Student: Which surface of the target does this nanobody cover? The target is an HTH arsR-type domain-containing protein from Alphaproteobacteria.

Target sequence: MDAEELLGRAQDASNLMKALAHEGRLMILCHLSSGEKSVTELENLLESRQAAVSQQLARLRLEGLVSARRDGKAIYYTLSDPRARRLVEVIYDMFCNSERR

Starting binder: QVQLVESGGGLVQAGGSLRLSCAASGFISSDSASGWYRQAPGKQRELVAAIDTDGDTNYADFVEGRFTISRGNAKNTVYLQMNSLSVEDTAVYYCATVDPYGEDDRLPYWGQGTQVTVSS

Predicted starting complex, target first:
Amino acid sequence: MDAEELLGRAQDASNLMKALAHEGRLMILCHLSSGEKSVTELENLLESRQAAVSQQLARLRLEGLVSARRDGKAIYYTLSDPRARRLVEVIYDMFCNSERR
Amino acid sequence: QVQLVESGGGLVQAGGSLRLSCAASGFISSDSASGWYRQAPGKQRELVAAIDTDGDTNYADFVEGRFTISRGNAKNTVYLQMNSLSVEDTAVYYCATVDPYGEDDRLPYWGQGTQVTVSS
């Protein structure tokens, strides 16, 4: 791997970090780490309005972090980036499993 | 189906400005998100800026306050105002849009790209 490739990979990692650096999007990703969820399920889990959750999901899809599938009338979202999944799991362990602090 | 068409690219001298436009055909929900990406020769495509319909924006670090993403009065148009351009900004610029109610196999929708060339 030459220096130009290494710089490109560092830039990719930086962009992934920025995509996670939003409270609402991070909360959605944390809930998706346990399995796919519908917009309604995320709405309930976050106590947020559907439009606000949908806007954050659109942003996450734009960044390539989630994917959607239709099952009848419902749309289900899941984490699609394995690097994002790993980072979210680490963040969850650090901040949501506070037993070890 | 949604098709995106970029315009506004071209040749400009360093320090100059360009305004890129992205027009969408077809239906886009009010919960959509849109963005501009760029790809220079030999480099990977990278995010430049993103905006949702509530006007919440995000910019890549290299923008350094020089670019502004905005939506037009018609919600199917997205702009990128590019100021203080430098040679490093030379790339093909792509518009992308995500409709959160759309199926994954078609998202994001991508435009064909518009060339921006900055001469010193």

Tutor: A largely helical face, including target S54, Q55, A58, R59, R61 and L62. Every effect on binding described here comes from predicted structures, with neither structures nor outcomes measured in a laboratory. Numbering runs sequentially along each chain, without an antibody scheme.

Student: Call the best design so far the parent sequence. Is the D99->Y/P108->F mutant predicted to bind more strongly or more weakly than that?

Tutor: More weakly, by prediction. Binder D99 has no stable partner, and P108 only grazes target R61. With two aromatic rings added to CDR3, the binder cannot be placed reliably, so its contacts offer no explanation.

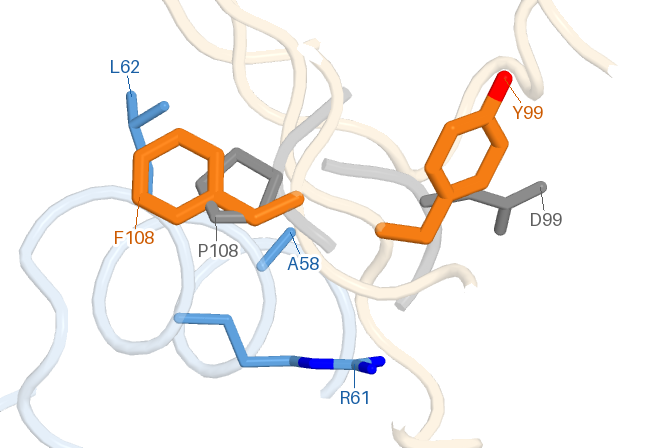
D99->Y/P108->F is laid onto the parent's pose, with old side chains gray, new ones orange, and target A58, R61 and L62 blue. In every panel, a dashed line is a polar contact in that particular model; only those that persist from model to model count as bonds in the text.

Student: Quick question: does S30->A/S34->N improve predicted binding?

Tutor: No, it is predicted to bind worse. These CDR1 serines lightly touch target Q55 and L62, respectively. The mutant has no dependable pose, and neither replacement can be singled out.

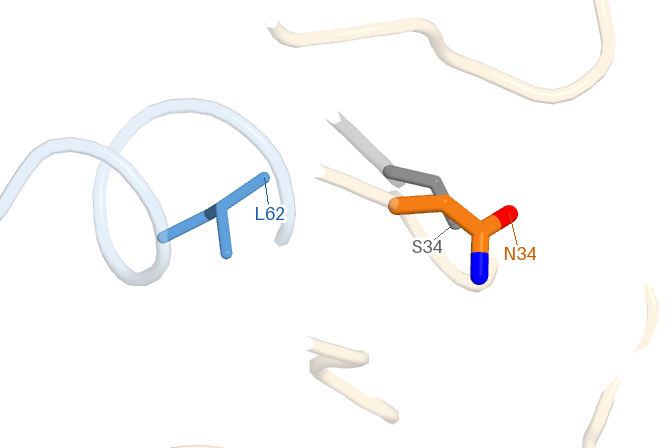
S34->N is shown beside target L62.

Student: Is A50->Q/D54->N expected to bind more tightly than the parent sequence?

Tutor: No, computed binding is weaker. Binder A50 brushes target R59 and L62, while binder D54 hydrogen-bonds to target Q55. Glutamine might crowd that spot, or the lost charge might matter, but the mutant's placement is too uncertain to tell.

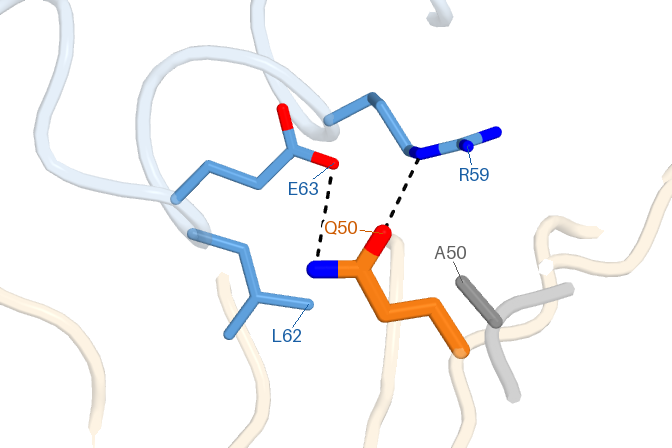
A50->Q is shown with target R59, L62 and E63.

Student: If the binder carried N58->M/E103->P, would modelled binding get stronger?

Tutor: No, it would be expected to stay about the same, so the parent sequence stands. Binder N58 rests against target R59, which methionine only skims. In CDR3, P103 sits closer against target R70 and adds a backbone hydrogen bond to R61, while binder D104 gains bonds to target R61 and A68. Gains and losses may cancel.

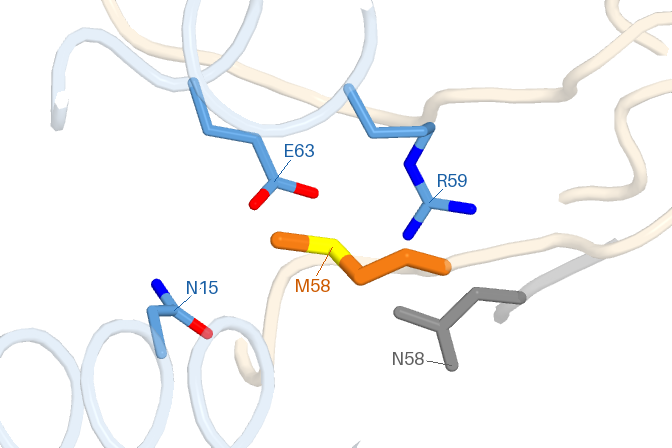
N58->M is shown among target N15, R59 and E63.

Student: Pick the word for predicted binding with V98->A/Y101->L: stronger or weaker?

Tutor: Neither; it is predicted to be about equal. Binder A98 loses valine's contact with target A58 but keeps R61 and L62, and binder L101 gives up tyrosine's hydrogen bond to target S54. The pose shifts, bringing backbone hydrogen bonds to target R61 and Q55 that perhaps compensate.

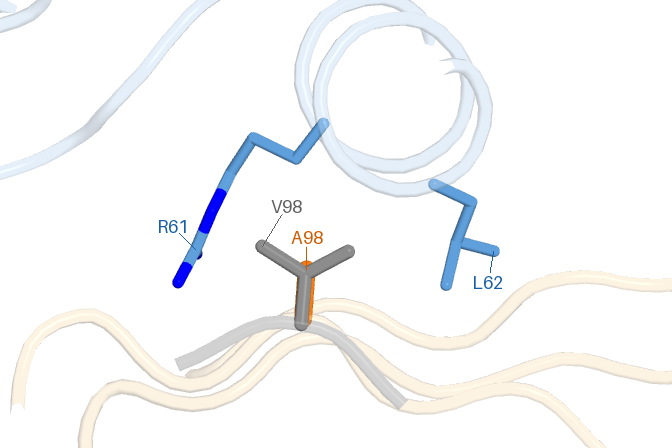
V98->A is shown by target R61 and L62, with the old binder laid onto the new pose.

Student: Does G35->K/D104->L make for better computed binding?

Tutor: No, it is predicted to bind far worse. Binder G35 grazes target L62, and binder D104 holds nothing steadily. No trustworthy pose emerges, though a long, charged lysine plausibly fits badly where glycine lies beside a leucine.

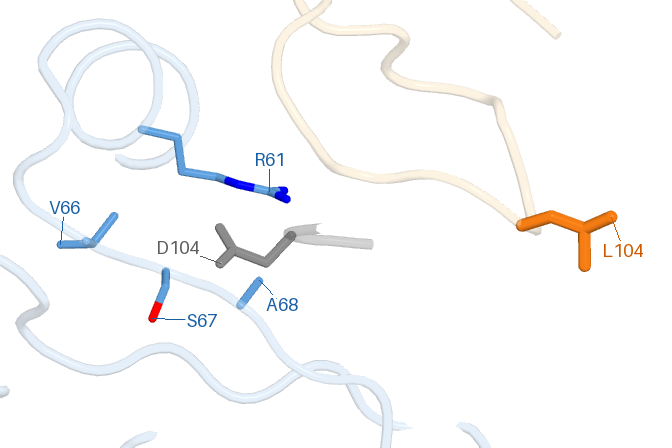
D104->L is laid onto the parent's pose near target R61, V66, S67 and A68.

Student: Does the A96->D/Y101->I mutant hold the target more tightly in the prediction?

Tutor: No, predicted binding is far weaker. Binder A96 just reaches target L62, so aspartate would put a charge by a hydrophobic side chain. Isoleucine also lacks the hydroxyl of binder Y101, which bonds to target S54. With no reliable pose, both explanations are inferences.

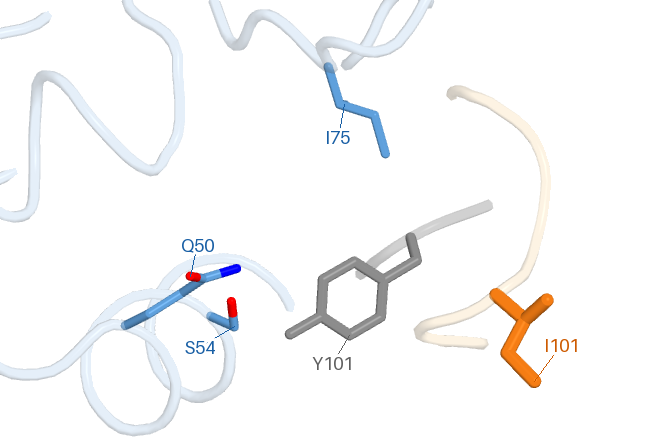
Y101->I is laid onto the parent's pose near target Q50, S54 and I75.

Student: Would N58->Q/P100->W strengthen modelled binding?

Tutor: No, modelled binding would stay about the same. Binder Q58 keeps target R59, hydrogen-bonds to it and reaches K18. Binder W100 retains proline's contacts with target S54, A58 and Y77, adding V39 and a backbone bond to R61. The contacts don't explain why this brings no benefit, and the starting binder remains the parent sequence.

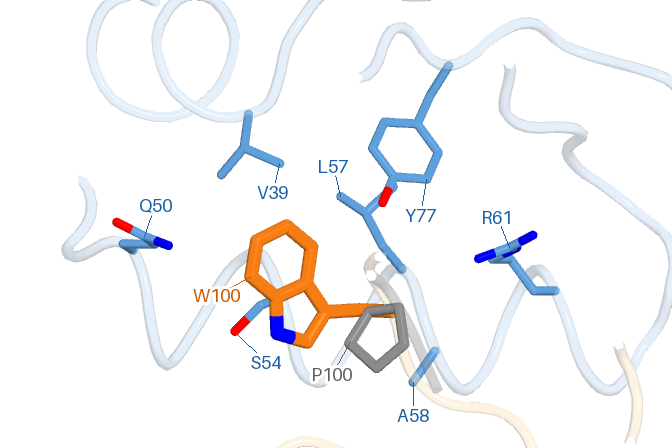
P100->W is shown with target V39, S54, A58, R61 and Y77.

Student: Stronger or weaker: what is the prediction for E103->I/L107->P?

Tutor: Weaker predicted binding. Binder E103 and L107 make only glancing contact with target R70 and R61, respectively. Proline may constrain CDR3 awkwardly at 107, but there is no convincing pose to support that.

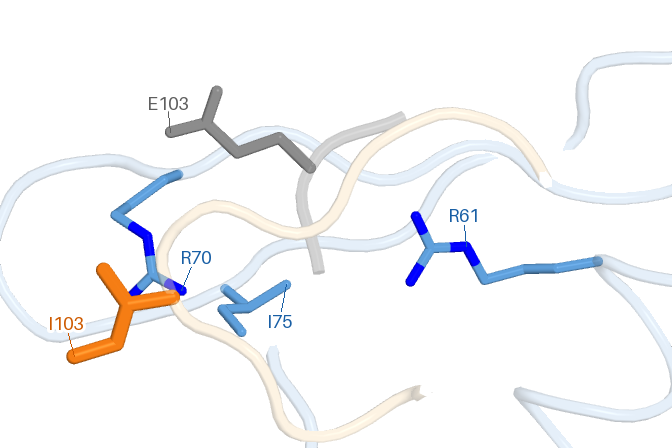
E103->I is laid onto the parent's pose near target R61, R70 and I75.

Student: Is D52->T/A96->L expected to bind better?

Tutor: Yes, predicted binding goes up, and this mutant becomes the parent sequence. Binder D52 scarcely meets target Q55, whereas threonine settles against Q55 and R59. Binder L96 packs against target L62, which alanine hardly reaches, and binder D56 gains a salt bridge to target R25. Pairing two leucines plausibly buries more hydrophobic surface, though the credit cannot be divided between the replacements.

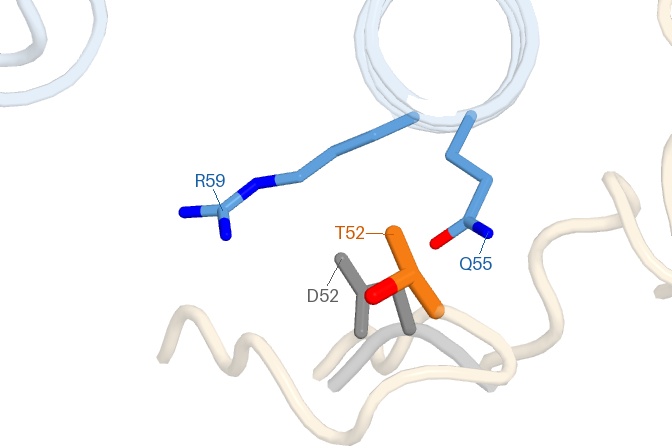
D52->T is shown with target Q55 and R59.

Student: Compared with that new parent sequence, is E103->A/L107->S modelled to bind more tightly?

Tutor: Yes, it binds more tightly in the model, and both replacements carry forward. In the parent, binder E103 now forms a salt bridge with target R70. Alanine gives that up but lies against target R69 and R70 and keeps the backbone bond to R61. Binder S107 adds its own backbone bond to target R61, where leucine has no lasting contact. Binder A50 gains packing with target L62, while binder D56 loses its bridge. Smaller side chains may let the loop sit closer.

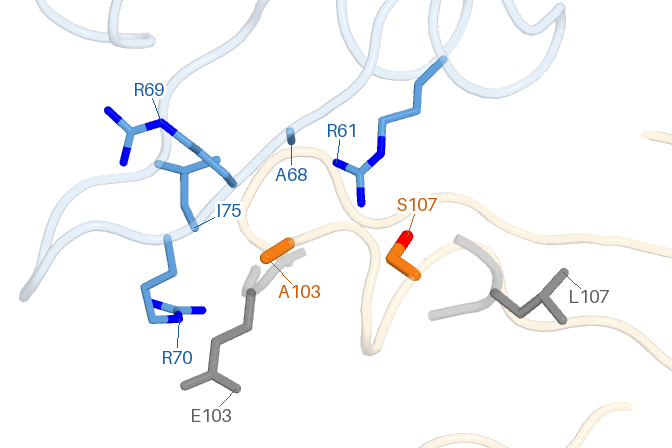
E103->A/L107->S is shown with target R61, R69 and R70.

Student: If the binder carried D54->Q/D99->W, would computed binding strengthen?

Tutor: No, it would be expected to weaken greatly. Binder Q54 loses aspartate's packing against target Q55. Binder D99 skims target R61, whereas tryptophan makes a backbone bond to target R59 in a different pose. The bulky ring may not fit the original arrangement.

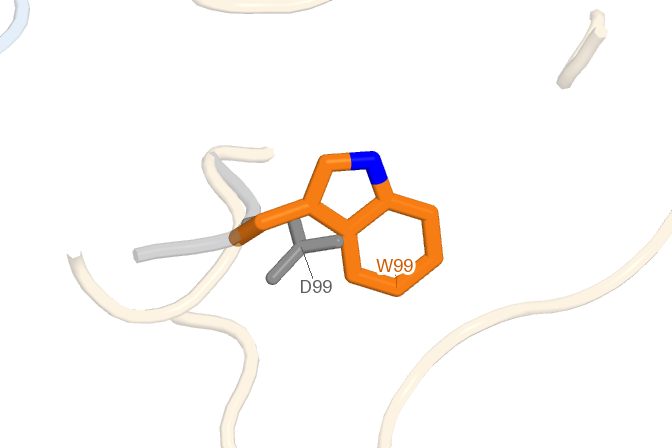
D99->W is shown with the old binder laid onto the new pose and no target residue near enough to draw.

Student: Which word fits predicted binding for A103->D/D105->P, stronger or weaker?

Tutor: Weaker, in the prediction. Binder D103 makes a salt bridge to target R70 but loses alanine's contact with R69, and binder position 105 has no steady partner either way. Binder D56 regains target R25, while binder A50 loses its packing with target L62. Added salt bridges may not repay lost packing, or proline may strain the loop.

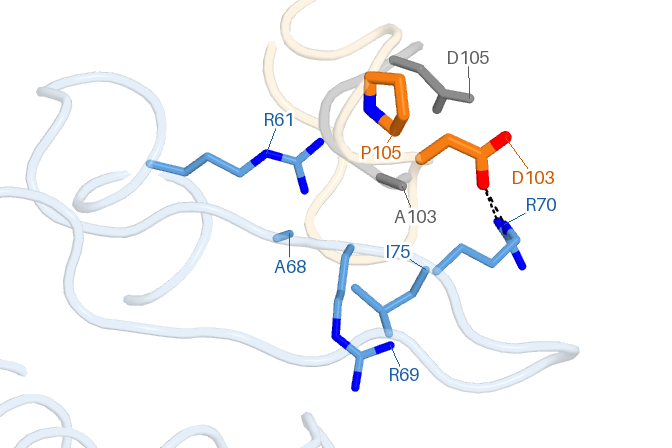
A103->D/D105->P is shown with target R61, R69 and R70.

Student: Does T57->E/G102->V improve modelled binding?

Tutor: Yes, modelled binding rises, making this the parent sequence. Binder position 57 still only brushes target R59, and binder position 102 keeps its backbone bond to target R61. Binder Y101 gains a hydrogen bond to target Q50. Valine might steady the loop, and glutamate might suit the nearby positive charge, but the contacts explain little.

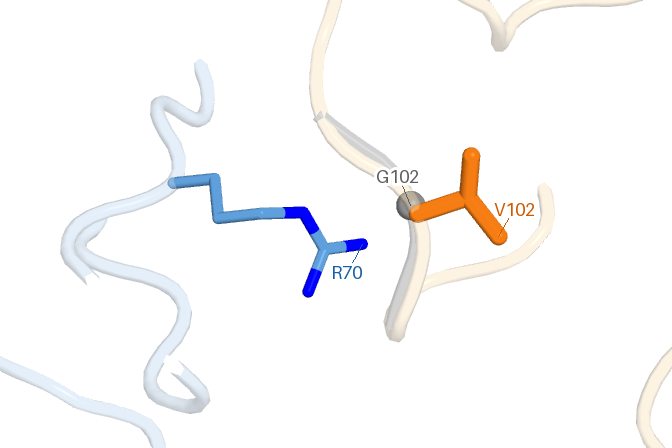
G102->V is shown near target R70.

Student: Is V98->T/Y101->W predicted to grip more tightly than the parent sequence?

Tutor: No, computed binding is far weaker. Binder V98 nestles against target A58, R61 and L62, and binder Y101 bonds to target Q50 and S54. The mutant docks differently, with threonine against target R59 and L62 and tryptophan over at K18. Either a hydroxyl in a hydrophobic patch or the larger ring could be responsible.

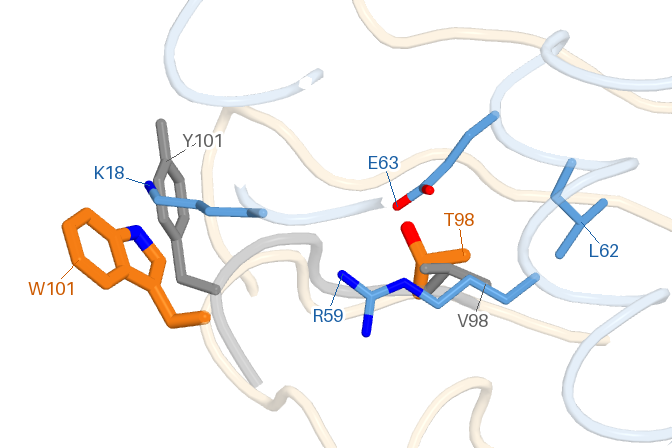
V98->T/Y101->W is shown by target K18, R59, L62 and E63, with the old binder laid onto the new pose.

Student: With Y59->F/Y101->E, would predicted binding get stronger?

Tutor: No, it would stay about level in the prediction, and neither replacement is kept. Binder F59 preserves the backbone bond to target K18, which needs no hydroxyl. Binder E101 loses the bonds to target Q50 and S54, while binder D31 gains one to target Q55. The tyrosine's bonds therefore seem dispensable here.

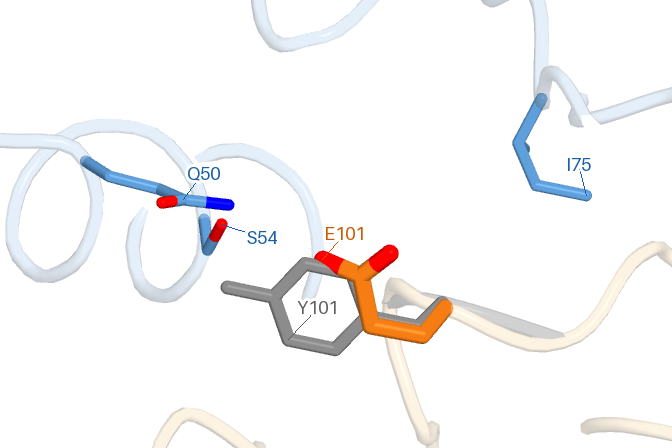
Y101->E is shown with target Q50, S54 and I75.

Student: Is computed binding stronger or weaker for D31->E/V98->E?

Tutor: Much weaker, as computed. Binder D31 lies against target A51, S54 and Q55, but in the mutant's altered pose E31 meets target R61 and I75. Binder E98 forms a salt bridge with target R61 and loses valine's packing against target A58 and L62. That charge pair probably cannot replace the hydrophobic fit, although both replacements may contribute.

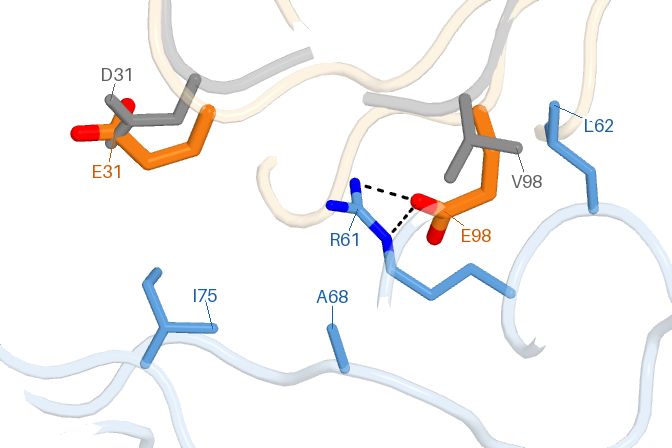
D31->E/V98->E is shown by target R61, L62, A68 and I75, with the old binder laid onto the new pose.

Student: Quick question: is A50->I/S107->Y expected to bind better?

Tutor: No, it is expected to bind worse. Binder I50 extends beyond target L62 to R59 and E63, and binder Y107 trades serine's backbone bond to target R61 for packing. Meanwhile, binder L47 and N58 lose their contacts with target E63, and binder D104 loses its salt bridge to target R61. The extra bulk seems to displace neighbours.

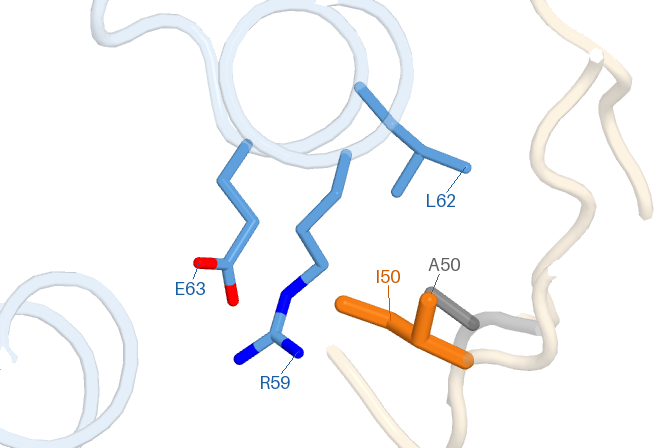
A50->I is shown with target R59, L62 and E63.

Student: Does S32->D/N58->E bind more tightly than the parent sequence in the model?

Tutor: No, predicted binding is essentially unchanged. Binder position 32 grazes target A58 either way. Binder E58 gains a salt bridge to target R59 and contact with K18, but replaces asparagine's hydrogen bond to target E63 with a close pair of negative charges. Attraction and repulsion may balance.

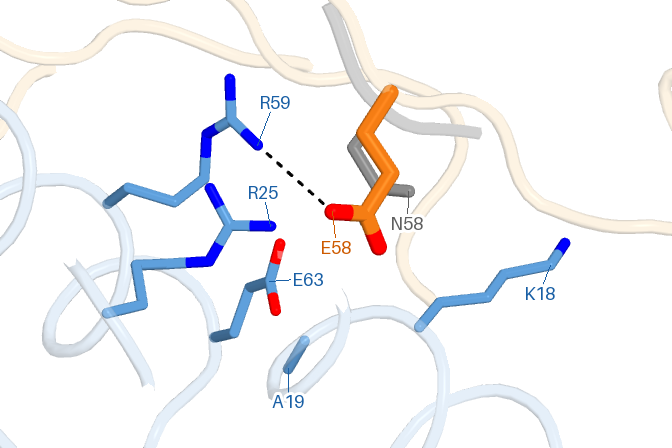
N58->E is shown with target K18, R25, R59 and E63.

Student: Which design ranks highest overall?

Tutor: The one carrying D52->T/T57->E/A96->L/G102->V/E103->A/L107->S. It is predicted to bind far better than the start, with moderate confidence in its interface.

Its sequence: QVQLVESGGGLVQAGGSLRLSCAASGFISSDSASGWYRQAPGKQRELVAAITTDGDENYADFVEGRFTISRGNAKNTVYLQMNSLSVEDTAVYYCLTVDPYVADDRSPYWGQGTQVTVSS

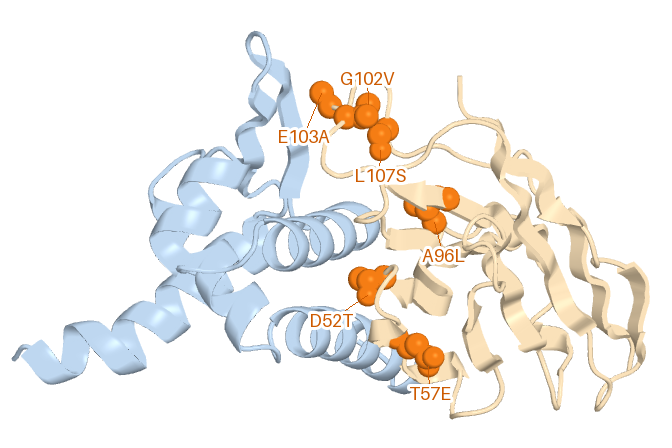
The whole final complex shows the target in pale blue and the binder in pale orange, with side chains that differ from the start as orange spheres.

Student: What does this target want from a binder?

Tutor: The predictions favor hydrophobic cover for target A58 and L62, supplied by binder A33, A50, L96 and V98, with binder Y37 bonding to the backbone of target L62. They favor a CDR3 that offers target R61 backbone hydrogen bonds from binder D99, V102 and S107 and a salt bridge from D104, with small side chains at 103 and 107. Around this core, binder T52 packs against target R59, binder D31, T53 and D54 meet target Q55, and the acidic binder D56 and D61 pair with target R25, R59 and K18.

Because replacements come in pairs, single-position advice is tentative. Still, the predictions disfavor charges near target L62 at binder positions 35, 96 and 98, aromatic rings at 99, and added bulk at 50 or 107. They do not reward an extra salt bridge when hydrophobic packing is lost along the way.